The target is the HTH araC/xylS-type domain-containing protein from Syntrophomonas wolfei.

Target sequence: MHILQFICEHNGEVSIANLEIETGFSARHLQRIFRNCVGIGPKLYCRIVRFRRAYKEILVGQDLTAIAHNRGFSDQSYFCREFKELSGFTPSEFRHLFLMSVFFKTSPI

Starting binder sequence: MSALRRILRAVARRFGYPRPFDREAEEAERLIDRIIRSGGSPEPQREFLELLERLKDDWVISNYIYAYAYRRLKAAGLPEVAYALFRAHYEML

Backbone model:
Amino acid sequence: MHILQFICEHNGEVSIANLEIETGFSARHLQRIFRNCVGIGPKLYCRIVRFRRAYKEILVGQDLTAIAHNRGFSDQSYFCREFKELSGFTPSEFRHLFLMSVFFKTSPI
Amino acid sequence: MSALRRILRAVARRFGYPRPFDREAEEAERLIDRIIRSGGSPEPQREFLELLERLKDDWVISNYIYAYAYRRLKAAGLPEVAYALFRAHYEML
């Protein structure tokens, strides 16, 4: 679907209004399309795409303030809340888990 | 109601998922129990990762299941199992 590609190309940093302009679909029609085809609404999908870009930056050791700026968050506190809402971990906890997973480099299978 | 069922119901409501994921919560609890009872046997670990893979399109849900497993495994003295599962889960994303 072109809508998903557009969202991914913009790193999830798109509004519903931008999606309406890009697609010509109303917000309500976009909601139906996303729920039927993706299983979640377009707003949540955009948040997930942005989160996926952010976690990759966390794994390479990027500064949390810089990540917030790079991912279009108003400040670090908002970014940390959003990250925890979507992942269940703060960015610091997530980075710690990654580092420990590298240290204990053993397949569970 | 198990702790994970309570968590996933709240998450599903907050994020607008169309269902509560009760079955997945119960399956995860049983698998985590098996991992802990066995001291980290690979078979229940693989089954747990298969559950997360089935939920790859319900990404927030699968993340919360993993976070719950991490807390349980760490408390049971198996943090290395949690680290191996972290790597497997997040490398698939």

All structures and outcomes described here are computed predictions, plausible but untested by experiment.

## Trial 1: Pro18His/Gln45Trp/Phe86Pro

In the starting binder, Phe86 rests against target Phe94, Leu97 and Phe98, Pro18 grazes target Gly39, and Gln45 makes no stable contact. Predicted binding is weaker after the replacements. His18 settles against target Gly39, but Pro86 loses the hydrophobic patch. Proline may also distort helix 5, making it the likeliest cause.

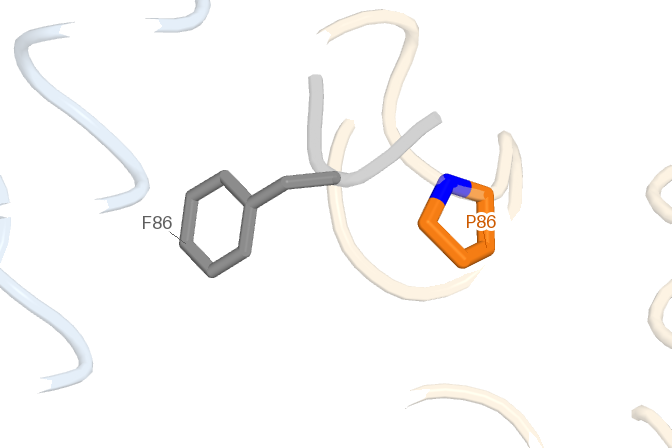
Phe86Pro is shown without target residues; close-ups colour old side chains gray, new ones orange and any target residues blue. In every panel, a dashed line is a polar contact in that particular model; some don't hold up in repeat predictions, and the text doesn't count them.

## Trial 2: Gly16Arg/Phe86Glu

Binder Phe86 changes again, now with Gly16, whose backbone hydrogen-bonds to target Arg35. The predicted loss is large, and the binder cannot be placed reliably. A carboxylate probably suits the hydrophobic patch poorly, although arginine beside target Arg35 could also contribute.

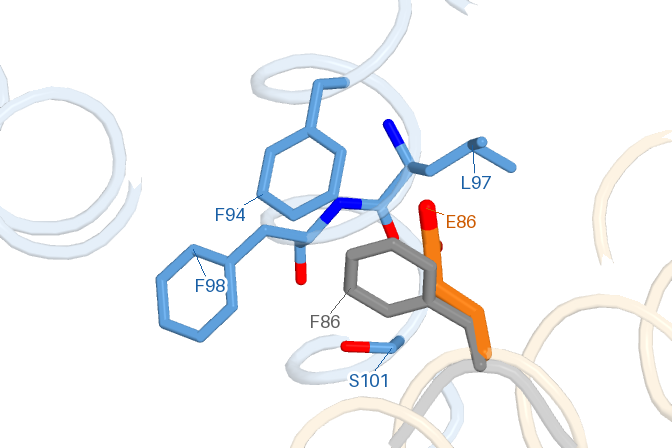
Phe86Glu is overlaid on the earlier pose, beside target Phe94, Leu97, Phe98 and Ser101.

## Trial 3: Tyr70Phe/Tyr83Phe/Arg87Phe

Binder Tyr70 touches target Phe89 and Leu97, while Tyr83 covers target Leu97, Met100, Ser101 and Phe104. Arg87 hydrogen-bonds to the target backbone at Ser101 and Phe104. The variant scores far below the starting design and has no dependable pose. All three side chains lose their hydrogen-bonding groups, which may matter, but their effects cannot be separated.

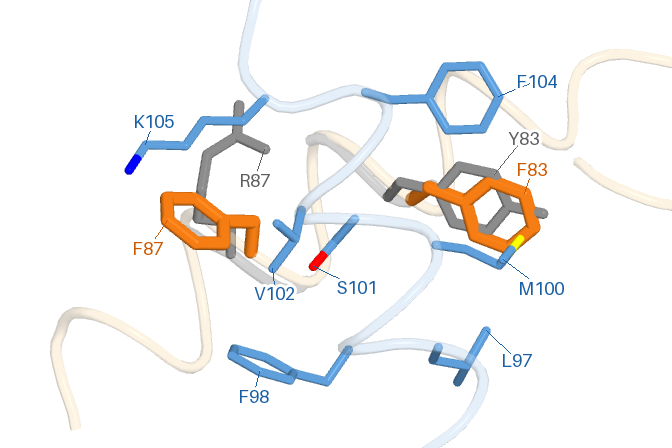
Tyr83Phe and Arg87Phe appear with target Leu97, Met100, Ser101, Phe104 and Lys105.

## Trial 4: Tyr17Arg/Tyr64Pro

Binder Tyr17 lies against target Ile40 and Leu44, and Tyr64 hydrogen-bonds to the target backbone at Lys84 and Glu85. The pair underperforms in silico. Arg17 trades packing for a bond to the backbone of target Gly39, while Pro64 disengages. Binder Val60 also loses its contacts, suggesting that proline disturbs helix 4.

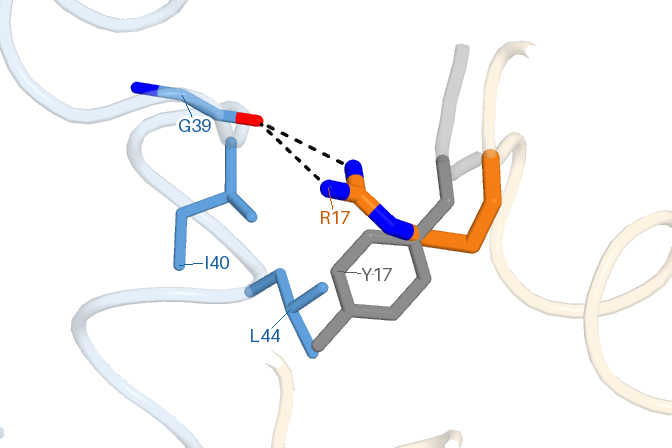
Tyr17Arg is shown with target Gly39, Ile40 and Leu44.

## Trial 5: Tyr66Met/Tyr83Arg/Tyr90Phe

Binder Tyr66 and Tyr90 touch target Phe89 and Phe94 respectively, and Tyr83 spans the target helix around Met100. The result is a predicted loss. Phe90 adds contacts with target Tyr55 and Phe89, but Met66 disengages and Arg83 gives up target Leu97 and Phe104. The lost aromatic packing probably outweighs the additions.

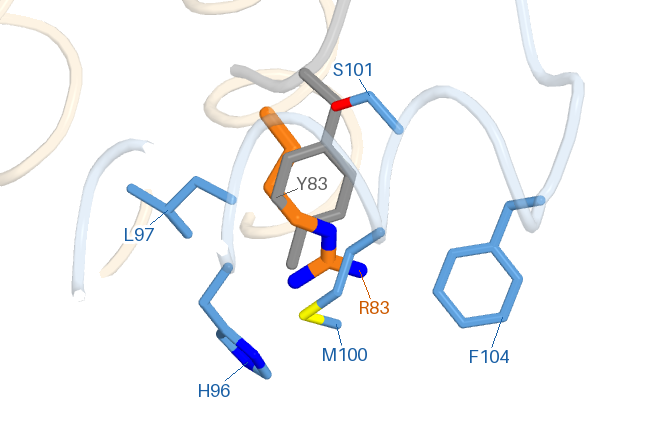
Tyr83Arg appears with target His96, Leu97, Met100, Ser101 and Phe104.

## Trial 6: Pro18Ser/Lys56Arg/Trp59Val

Binder Trp59 lies against target Ile48, Phe51, Arg52 and Tyr55, whereas loop residues Pro18 and Lys56 make little or no contact. Predicted binding is stronger, and this variant becomes the working design.

Ser18 forms a backbone-to-backbone hydrogen bond with target Gly39, which proline, lacking an amide hydrogen, could not donate. The Arg56 backbone bonds to target Arg52, Val59 keeps target Ile48 and Phe51, and binder Tyr90 now reaches target Tyr55. Reduced bulk and new loop bonds may improve the fit, although no single replacement can be credited.

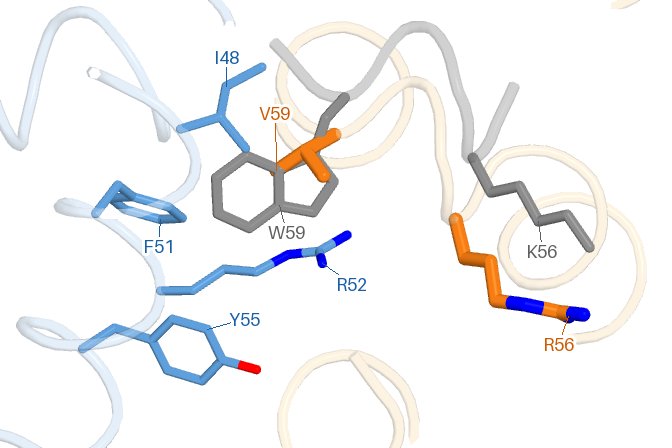
Trp59Val and Lys56Arg are shown with target Ile48, Phe51, Arg52 and Tyr55.

## Trial 7: Ser18Asn/Arg87Lys

In the working design, Ser18 bonds to target Gly39 and Arg87 leans on target Ser101. Predicted binding is essentially unchanged, and the pair is not adopted. Asn18 keeps the bond and adds another to the backbone of target Arg35, while Lys87 only skims its partner. These small effects may cancel.

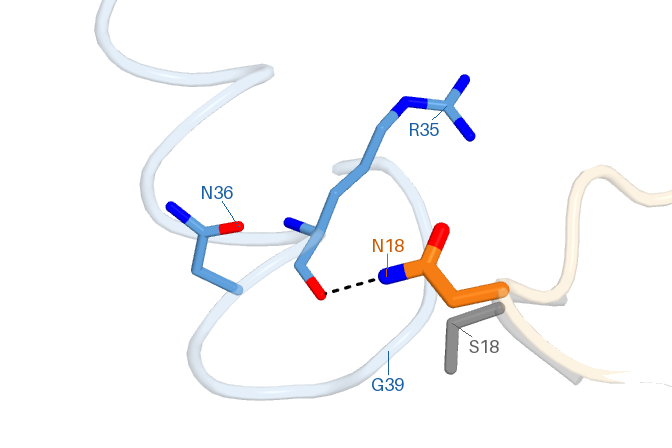
Ser18Asn appears with target Arg35, Asn36 and Gly39.

## Trial 8: Arg87Lys/Leu93Ile

The lysine replacement returns with a change to the binder's terminal Leu93, which meets target Tyr55 through packing and a backbone hydrogen bond. The variant scores about level with the working design, which is retained. Lys87 shifts to target Lys105, and Ile93 keeps only the bond. Both positions seem to tolerate conservative replacement.

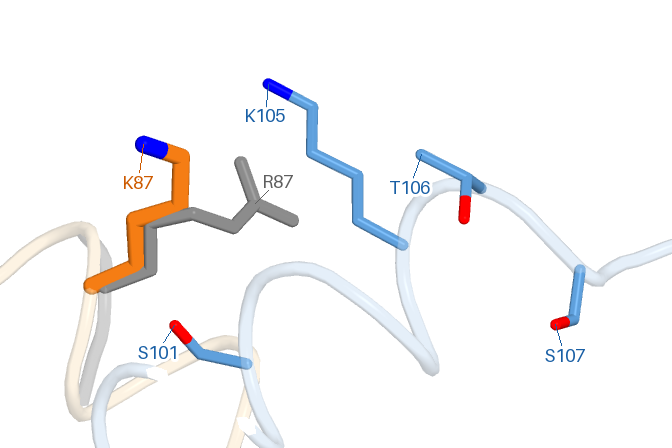
Arg87Lys is shown with target Ser101, Lys105, Thr106 and Ser107.

## Trial 9: Tyr17Asp/Leu49Asp/Ala67Leu

Binder Tyr17 touches target Ile40 and Leu44, Leu49 touches target Ile109, and Ala67 touches target Phe89. No clear predicted change follows, and nothing is carried forward. Asp17 retains only target Ile40, Asp49 disengages, and Leu67 stays on target Phe89. Either the lost contacts matter little or the larger leucine compensates.

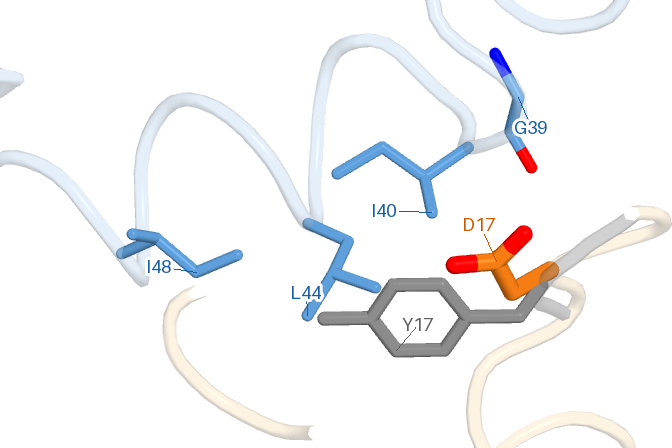
Tyr17Asp appears with target Gly39, Ile40, Leu44 and Ile48.

## Trial 10: Tyr70Val/Phe86Tyr

Binder Tyr70 and Phe86 both reach target Leu97 and nearby phenylalanines. The variant scores below the working design. Tyr86 adds target Leu59 and Ser101 and a bond to the backbone of target Phe94, but Val70 no longer reaches target Leu97. Shortening that side chain, or burying the new hydroxyl, may cost more than the extra contacts return.

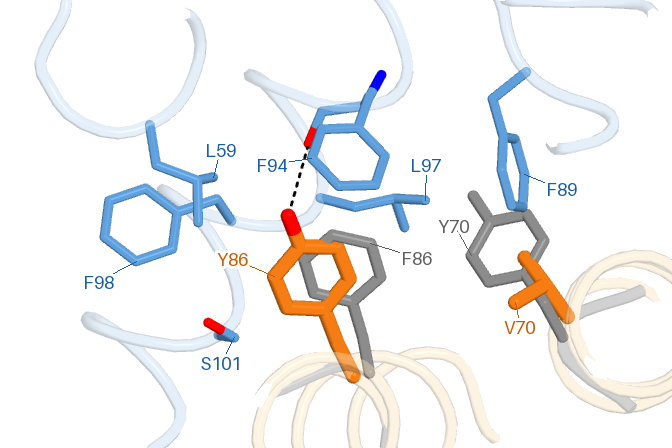
Phe86Tyr and Tyr70Val are shown with target Leu59, Phe89, Phe94, Leu97 and Phe98.

## Trial 11: Tyr83Phe/Phe86Met

Together, binder Tyr83 and Phe86 cover the target's helical face from Phe94 to Phe104. The replacements are neutral in silico and are not kept. Both new residues preserve the old contacts, suggesting that this face needs hydrophobic bulk more than a hydroxyl at binder position 83 or a ring at 86.

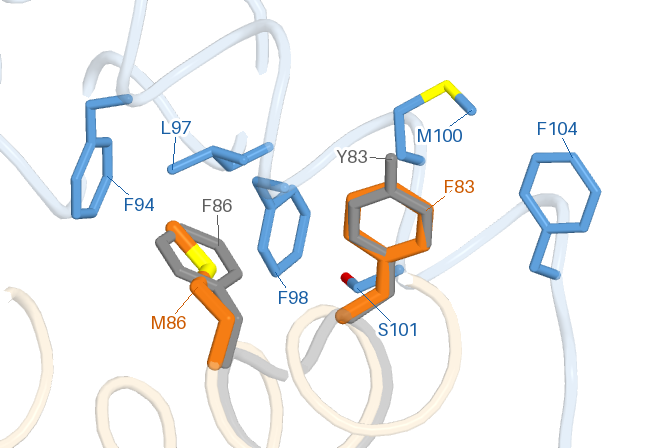
Tyr83Phe and Phe86Met appear with target Phe94, Leu97, Phe98, Met100 and Phe104.

## Trial 12: Tyr64Asn/Tyr83Glu/Arg87Ala

Binder Tyr64 bonds to the backbone of target Glu85, while Tyr83 and Arg87 meet the target around Ser101. Predicted binding is much weaker. Asn64 and Ala87 make only glancing contact, Glu83 loses target Leu97 and Ser101, and binder Ser18 releases target Gly39. Shorter side chains and a charge on a hydrophobic surface probably combine to loosen the interface.

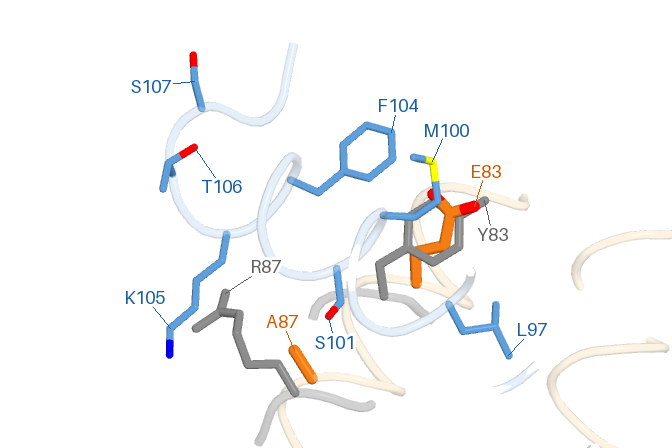
Tyr83Glu and Arg87Ala are shown with target Leu97, Met100, Ser101, Phe104 and Lys105.

## Trial 13: Ser18Asp/Glu53Arg/Tyr64Gly

Binder Ser18 and Tyr64 bond to the target backbone at Gly39 and Glu85 respectively, while Glu53 has no lasting target partner. This combination underperforms in silico. Both bonds disappear, and Arg53 makes no stable contact. The missing bonds, perhaps with glycine's flexibility in helix 4, could explain the loss.

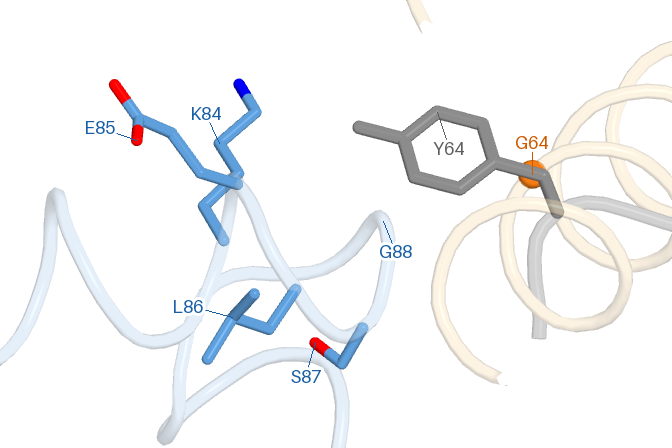
Tyr64Gly appears beside target residues Lys84 through Gly88.

## Trial 14: Phe15Glu/Asn63Gln/Ala88Val

Binder Phe15 nestles against target Leu44, Glu85 and Leu86, Asn63 bonds to the backbone of target Leu86, and Ala88 lies outside the interface. A predicted loss follows. Glu15 forms a salt bridge with target Arg47 but sits near the like-charged target Glu85, and Gln63 loses the bond. Repulsion and the release of target Leu86 probably outweigh the salt bridge.

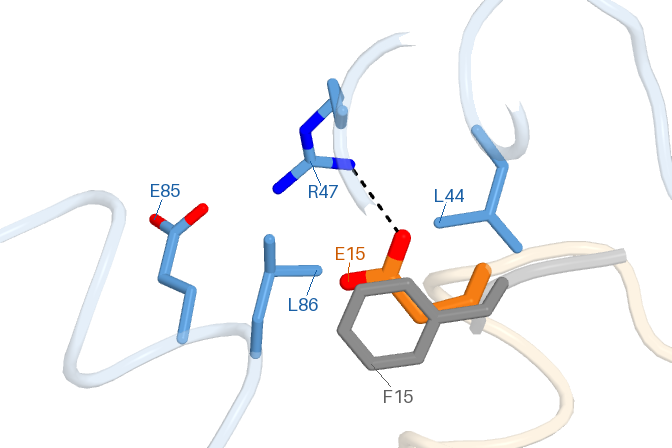
Phe15Glu is shown with target Leu44, Arg47, Glu85 and Leu86.

## Trial 15: Tyr83His/Tyr90His

Binder Tyr83 reaches target Leu97 among other residues, and Tyr90 bridges target Tyr55 and Phe94. With histidines, predicted binding is weaker. His83 loses target Leu97 and His90 loses target Phe94, so the smaller, more polar rings appear to cover the hydrophobic face less well.

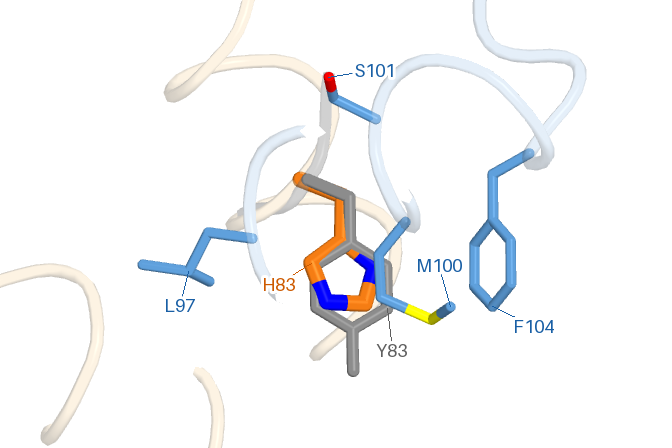
Tyr83His appears with target Leu97, Met100, Ser101 and Phe104.

## Trial 16: Asp58Pro/Tyr66Phe/His89Met

Of these binder residues, only Tyr66 consistently touches the target, at Phe89. The variant scores below the working design. Phe66 keeps that contact and binder Asp57 gains a salt bridge with target Arg52, so the contacts do not explain the result.

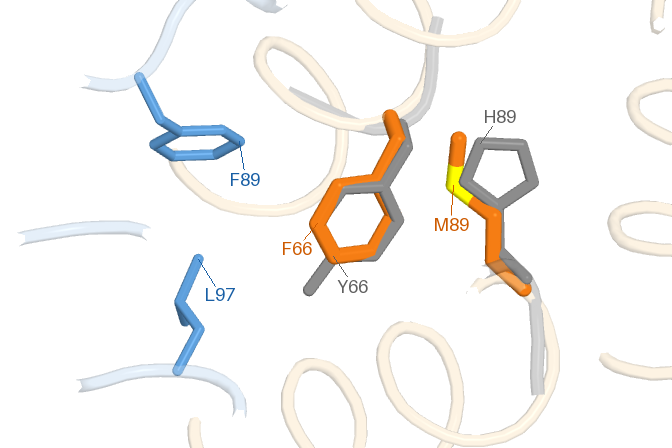
Binder replacements Tyr66Phe and His89Met are shown with target Phe89 and Leu97.

## Trial 17: Tyr64His/Leu93Gln

Binder Tyr64 bonds to the backbone of target Glu85, and Leu93 holds target Tyr55. The variant outperforms the working design in silico and replaces it. His64 preserves the bond, while Gln93 only brushes target Tyr55 and Lys56. Binder Glu91 now lies against target Phe98 and bonds to target Ser101, and binder Ala67 gains target Gly88, although binder Ser18 and Tyr90 lose backbone bonds. The gain may reflect a small resettling of the interface, attributable to neither replacement alone.

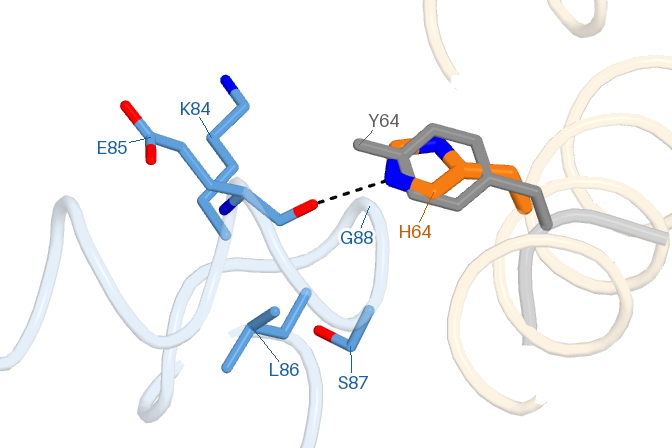
Tyr64His appears beside target residues Lys84 through Gly88.

## The final design and the target's preferences

The best design carries Pro18Ser/Lys56Arg/Trp59Val/Tyr64His/Leu93Gln, and its predicted binding is much stronger than that of the starting design.

Final binder sequence: MSALRRILRAVARRFGYSRPFDREAEEAERLIDRIIRSGGSPEPQREFLELLERLRDDVVISNHIYAYAYRRLKAAGLPEVAYALFRAHYEMQ

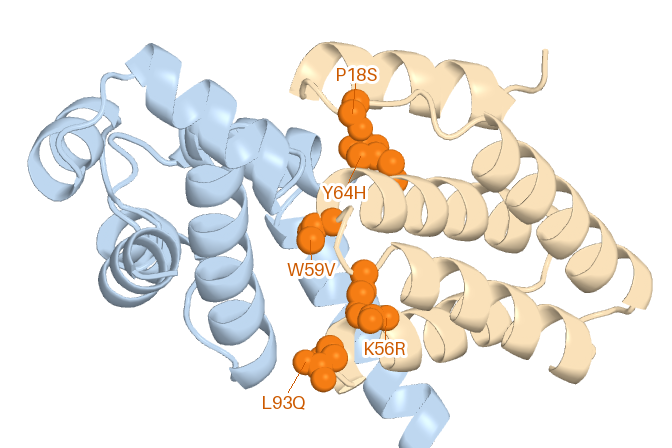
The final complex shows the target in pale blue and the binder in pale orange, with replaced side chains as orange spheres.

Because every trial combines replacements, preferences at single positions remain inferences. The predictions favor large hydrophobic side chains over the target surface from Phe89 to Phe104: tyrosine or phenylalanine at binder position 83, phenylalanine or methionine at 86, and retained tyrosines at 66, 70 and 90. Near target Leu44, Ile48 and Leu86, they favor binder Phe15 and compact valines at 59 and 60. Binder Asn63 and histidine or tyrosine at 64 supply hydrogen bonds to the target backbone, while binder positions 17, 18, 87 and 93 allow some variation.

The predictions disfavor charge at binder positions 15, 83 and 86, proline or glycine at helical contact sites, and smaller side chains that give up target Phe94 or Leu97.